Researcher: The target is a bacterial DUF4287 domain-containing protein.

Target sequence: MADEINGTEPIKGPASYFPVIEKTYGKPMNHWFTLVAARKGAKHADIVNWLKKDHGLAHGHANAIAAHTRANAQG

Starting minibinder: SVEAQLKKERAWFNLVANLATTLGDNIKDPKIAKKYAKKLEKALKIVVNMNFPNKKLKKLAIEVAEDQLNYYFEKYPGGKYEYGKYLLKLQ

This is the structural model for those sequences.
């Protein structure tokens, strides 16, 4: 199943992008996680758009932060 | 077993989230973006039909995938992805 989609490449989570995000924006990942955690109840797309609009993040980076934070809150 | 299903659901969430992020990171390269958009659509269809003991995680995986597919098709309008297609069916 996963092989049909990802081939032989290892499955990575969004955390694989965190070093690049820290370097790009000059802030630790905890800064971003704290911001997203304060938006409890917001939909994923709203969080992504907010990070892009108010904090200038690229869409992929905003997606990784939001996905990670919300997945950890989901359990 | 429940533990096996929990491990499986987390692996599939990670795959969806990684494909979505990779698509976004490569959005400016049409060939790479198209490759990952196709992979993400395929993963989304599988996830929609999977049993997730954690139903909130399933919903999040679908949200993540549909948001990024909508973003991709806004950039490359040769096709169209309808945001909310599977998310609304969870109700």
């Amino acid at each position: 199943m996963a092989d049909e989609i990802n081939g032989t490449e290892p499955i990575k989570g969004p955390a694989s992008y965190f070093p690049v995000i820290e370097k790009t924006y000059g802030k630790p990942m905890n800064h971003w996680f704290t911001l997203v955690a304060a938006r409890k109840g917001a939909k994923h797309a709203d969080i992504v758009n907010w990070l892009k609009k108010d904090h200038g993040l690229a869409h992929g980076h905003a997606n990784a932060i939001a996905a990670h934070t919300r997945a950890n809150a989901q359990g | 077993s429940v533990e096996a299903q929990l491990k499986k659901e987390r692996a599939w969430f990670n795959l969806v989230a990684n494909l979505a992020t990779t698509l976004g990171d490569n959005i400016k390269d049409p060939k790479i973006a198209k490759k990952y958009a196709k992979k993400l659509e395929k993963a989304l269809k599988i996830v929609v039909n999977m049993n997730f003991p954690n139903k909130k995680l399933k919903k999040l995986a679908i949200e993540v995938a549909e948001d990024q597919l909508n973003y991709y098709f806004e950039k490359y309008p040769g096709g169209k992805y309808e945001y909310g297609k599977y998310l609304l069916k969870l109700q």

Modeller: Nothing here is measured; the structures and outcomes are all computed predictions.

Researcher: The first round makes T21N and V64S. In binder helix 1, T21 rests against target Y17 and A64 and hydrogen-bonds to N63; in helix 3, V64 touches target H44. What happens?

Modeller: A predicted loss, so the starting design remains the running best. The binder cannot be placed reliably. Both edits remove a branched side chain and add polarity, which may spoil close packing, but either could be responsible.

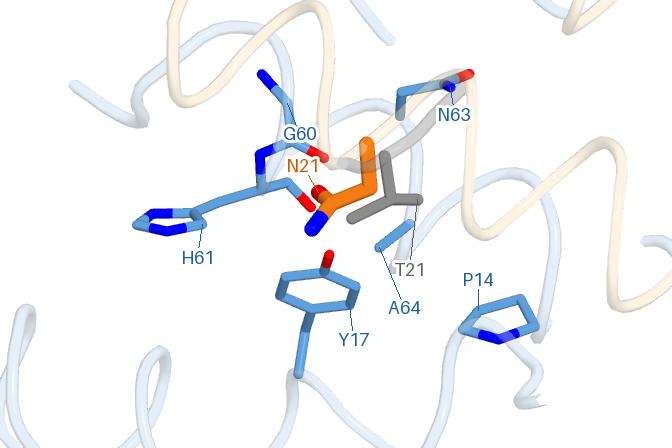
T21N, with the old side chain gray, the new one orange, and target P14, Y17, G60, H61, N63 and A64 blue. Each close-up shows one of several predicted models, with close polar atoms joined by dashes; a bond that most other predictions lack is treated as absent in the text.

Researcher: What about K56L and L57I in helix 3, where K56 touches target Q74 and L57 touches target A71?

Modeller: The prediction is about level, and neither edit is kept. L56 still meets Q74, while I57 reaches both A71 and Q74. The lysine's charge appears dispensable.

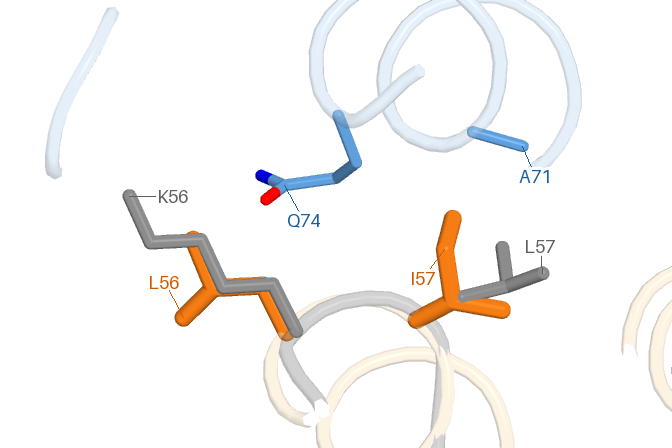
L57I and K56L beside target A71 and Q74.

Researcher: Round three pairs R10K with T22I in helix 1. R10 grazes target A71, and T22 hydrogen-bonds to target Y17.

Modeller: Little changes, so the running best stays. K10 has no lasting contact, and I22 only brushes Y17. Isoleucine lacks threonine's hydroxyl, suggesting that this hydrogen bond contributes little.

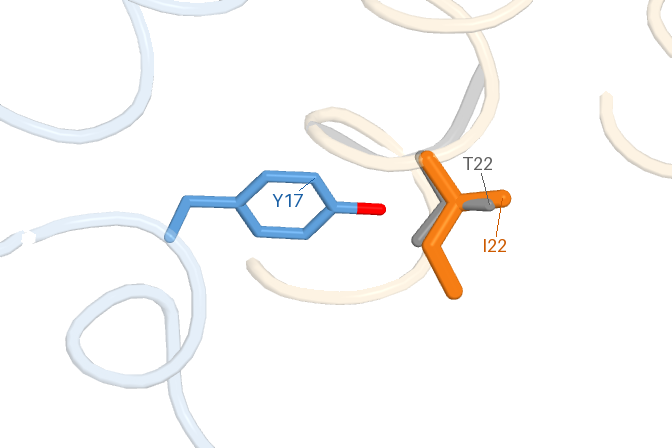
T22I next to target Y17.

Researcher: And A17Y with L57S? The binder's A17, in helix 1, lies against target P14, and L57 against target A71.

Modeller: That pair brings a predicted loss and is dropped. No dependable arrangement emerges. Tyrosine may be too bulky for the alanine's space, and serine gives up leucine's nonpolar surface; the effects cannot be separated.

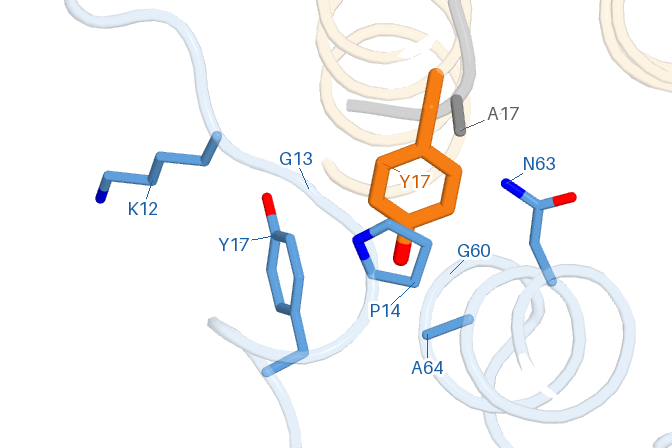
Binder edit A17Y among target residues including P14, Y17 and N63.

Researcher: Next are E63H and Y71I in helix 3. E63 touches target H44 and forms a salt bridge with R70, while Y71 leans on target H59.

Modeller: The predicted loss is large, and the starting design stands. The binder's position becomes uncertain. Removing the negative charge near R70, the aromatic ring beside H59, or both could account for it.

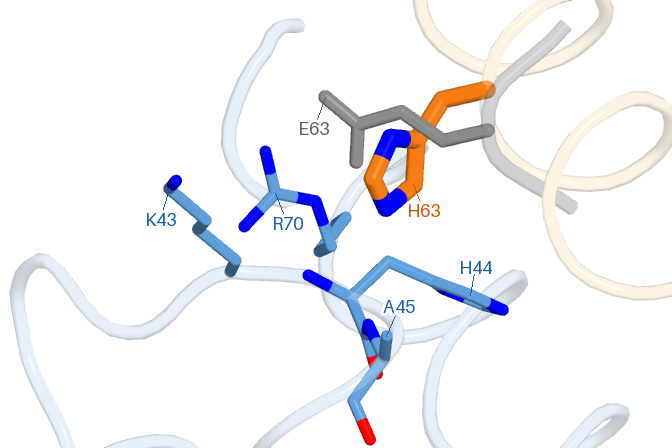
E63H with target K43, H44, A45 and R70.

Researcher: How do A43M and L57F fare? A43, in helix 2, just reaches target I5, and L57 contacts target A71.

Modeller: Neither gain nor loss is predicted, so both are left behind. M43 finds no stable partner, and F57 keeps A71. Binder R10 gains a hydrogen bond to target N72, while some contacts with target M1, I5 and N6 disappear. Position 57 seems to have room for a ring.

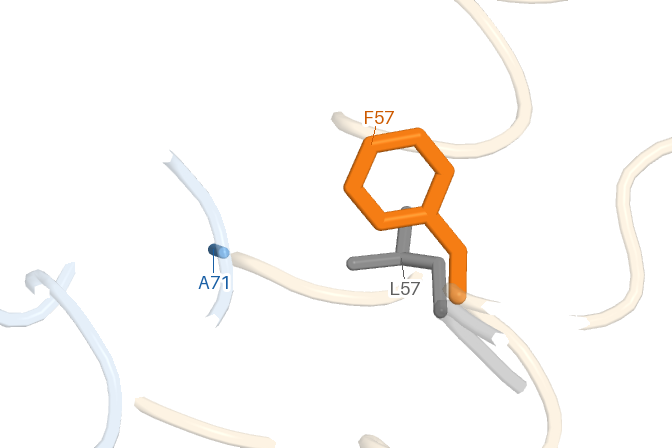
L57F beside target A71.

Researcher: Round seven makes N18E and D25Q in helix 1. N18 sits against target K12, and D25 against target Y17.

Modeller: This is a predicted gain, and both edits enter the running best. E18 hydrogen-bonds to the target backbone at K12 and G13. Q25 lies against target G60 and H61, hydrogen-bonding to their backbone and the H61 side chain. Binder L15 also picks up target I11. Each new side chain is a carbon longer, which plausibly brings backbone partners within reach, though neither edit can be credited alone.

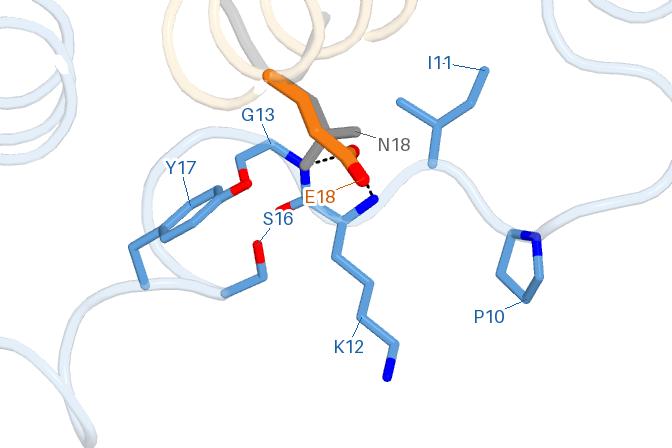
N18E near target residues including I11, K12, G13 and Y17.

Researcher: On that design, what do Q25I and L57I do? Q25 has those bonds to target G60 and H61, and L57 touches target A71.

Modeller: They leave the prediction essentially unchanged and are not adopted. I25 nestles against target Y17, G60 and H61, and I57 adds target Q74. Nonpolar packing may substitute for glutamine's hydrogen bonds.

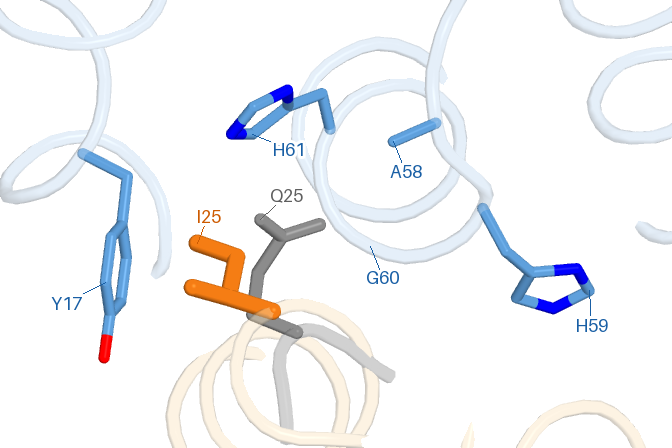
Q25I with target Y17, A58, H59, G60 and H61.

Researcher: And Q25E with V64G, changing that same glutamine and the valine against target H44?

Modeller: A large predicted loss follows, so Q25 and V64 stay. There is no trustworthy pose to inspect. Glutamate cannot donate hydrogen bonds as glutamine does, while glycine removes packing surface and can loosen a helix. Either might matter.

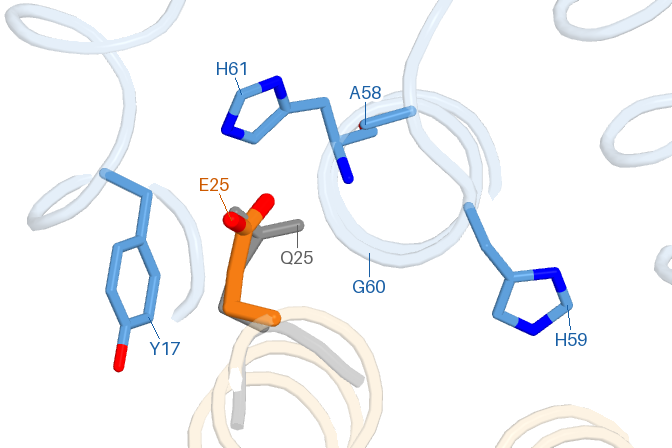
Q25E with target Y17, A58, H59, G60 and H61.

Researcher: Round ten introduces R10Y and K39F. R10 skims target A71 and N72. K39, in helix 2, touches target I5 and hydrogen-bonds to its backbone.

Modeller: The pair is discarded after a predicted loss. Neither ring holds a contact, and binder W12 leaves target M1, A2 and I5. Phenylalanine cannot replace lysine's hydrogen bond, but that bond also vanishes in round six without a net cost, so the wider loss of N-terminal packing seems the likelier cause.

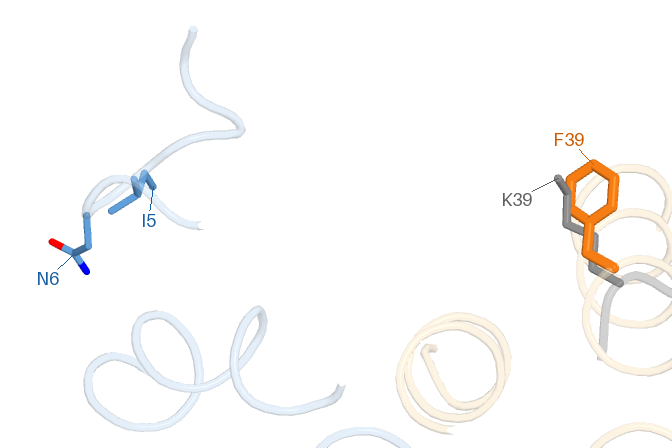
K39F beside target I5 and N6.

Researcher: What of L15A and E82K? L15, in helix 1, covers target A2, I5, N6 and I11. E82, in helix 4, has no persistent target contact.

Modeller: The result is roughly even, and the running best holds. A15 retains only I11, and K82 stays unengaged. Binder K39 stops packing against target I5, while binder E63 gains packing and a backbone hydrogen bond at target H44. That may compensate, or leucine may matter less than its contacts suggest.

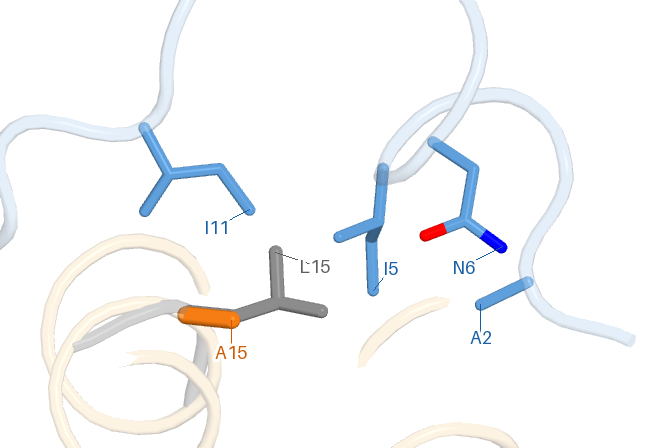
L15A with target A2, I5, N6 and I11.

Researcher: Then come T22P and L57Y, at the threonine bonded to target Y17 and the leucine on target A71.

Modeller: Together they give a predicted loss and are set aside. P22 touches Y17 without the hydrogen bond, and Y57 keeps A71. Contacts appear with target M1, H59 and N63, but binder T21 loses target A64, and binder K39 its bond to target I5. Since isoleucine is tolerated at 22 and phenylalanine at 57, proline distorting helix 1 is a reasonable but unproven explanation.

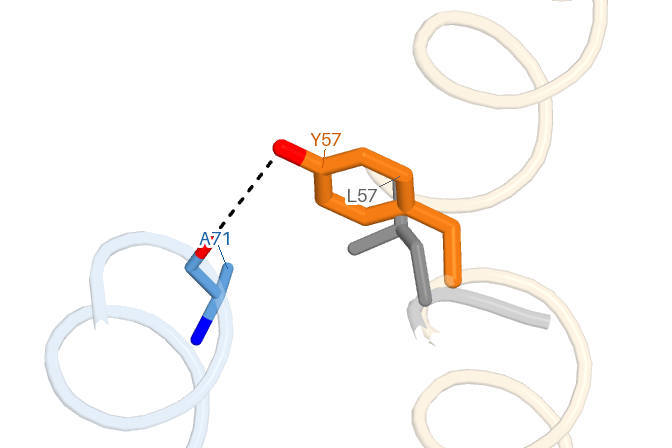
L57Y next to target A71.

Researcher: Round thirteen combines G24Q and V64S. G24, in helix 1, lightly contacts target H59 and G60, and V64 meets target H44.

Modeller: The model predicts a large loss, and neither carries forward. Placement is unreliable. Glutamine may crowd the target where glycine fits. Every round replacing V64 has also lost, which implicates the valine, although another edit is always present.

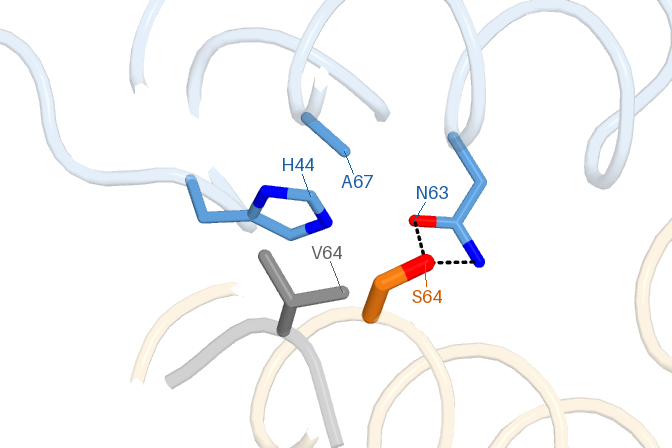
V64S with target H44, N63 and A67.

Researcher: What if T22I comes with K56I? T22 bonds to target Y17, and K56 rests on target Q74.

Modeller: No appreciable change, so the running best is retained. The isoleucines touch those same partners. Binder E18 adds packing against target K12, and binder E63 bonds to the target's H44 backbone. Again, neither the hydroxyl nor the charge looks essential.

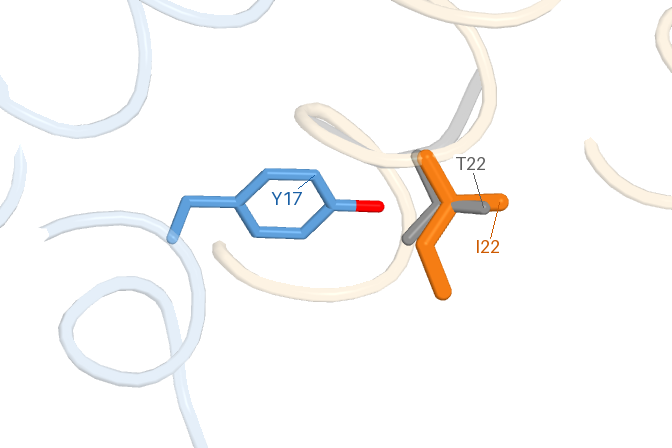
T22I beside target Y17.

Researcher: How about K8R and Y83F? K8, in helix 1, grazes target M1, while Y83, in helix 4, has no regular target partner.

Modeller: The prediction stays flat, and neither is taken up. R8 still only brushes M1, and F83 remains unengaged, as might be expected of conservative edits outside the main interface.

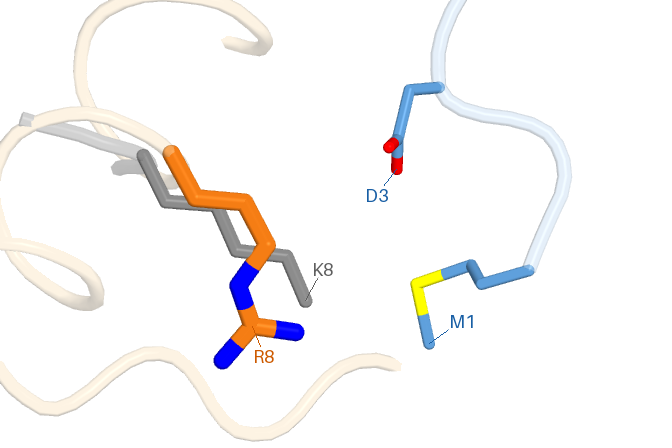
K8R near target M1 and D3.

Researcher: Round sixteen makes N14D and Q68A. N14, in helix 1, touches target G13, and Q68, in helix 3, hydrogen-bonds to target H59.

Modeller: A large predicted gain makes this the running best. D14 still touches G13, while A68 has no lasting contact. Binder R10 bonds to target N72, binder E18 packs against target K12, and binder E63 trades its salt bridge with target R70 for a bond to the H44 backbone. Aspartate's charge might suit the loop bearing K12, and alanine might let helix 3 settle, but the contacts explain neither the size of the gain nor which edit supplies it.

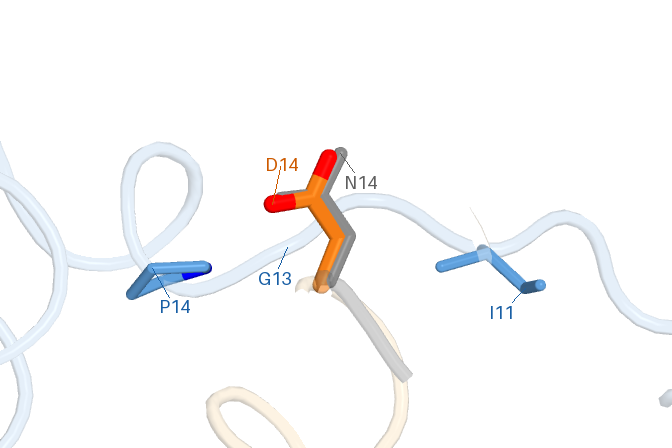
N14D with target I11, G13 and P14.

Researcher: Which design is best overall?

Modeller: The one carrying N14D, N18E, D25Q and Q68A, a large predicted gain over the start with a confidently modelled interface.

Final sequence: SVEAQLKKERAWFDLVAELATTLGQNIKDPKIAKKYAKKLEKALKIVVNMNFPNKKLKKLAIEVAEDALNYYFEKYPGGKYEYGKYLLKLQ

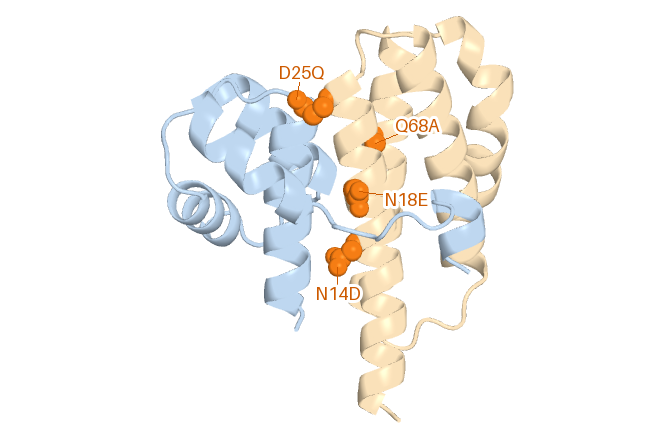
The whole final complex, target pale blue and binder pale orange, with side chains that differ from the start as orange spheres.

Researcher: What does this target want from a binder?

Modeller: The predictions favor acidic residues at binder positions 14 and 18, beside the target's K12–G13 loop, and glutamine or isoleucine at 25, against target G60 and H61. Along that helix, they favor keeping compact A17, T21 and G24. Binder W12 and helix 2 pack around target I5, while nonpolar F13, L57 and L60 cover target A71. In helix 3, the preferred set is acidic E63 and D67, branched V64 and aromatic Y71 around target H44 and H59, with alanine at 68.

Binder positions 15, 22, 56 and 57 tolerate some nonpolar substitutions. Predicted losses accompany bulk at 17 or 24, asparagine at 21, proline at 22, glutamate at 25, rings at 10 and 39, serine or tyrosine at 57, serine or glycine at 64, and replacing E63 and Y71 together. Because the edits come in pairs, each single-position preference remains an inference.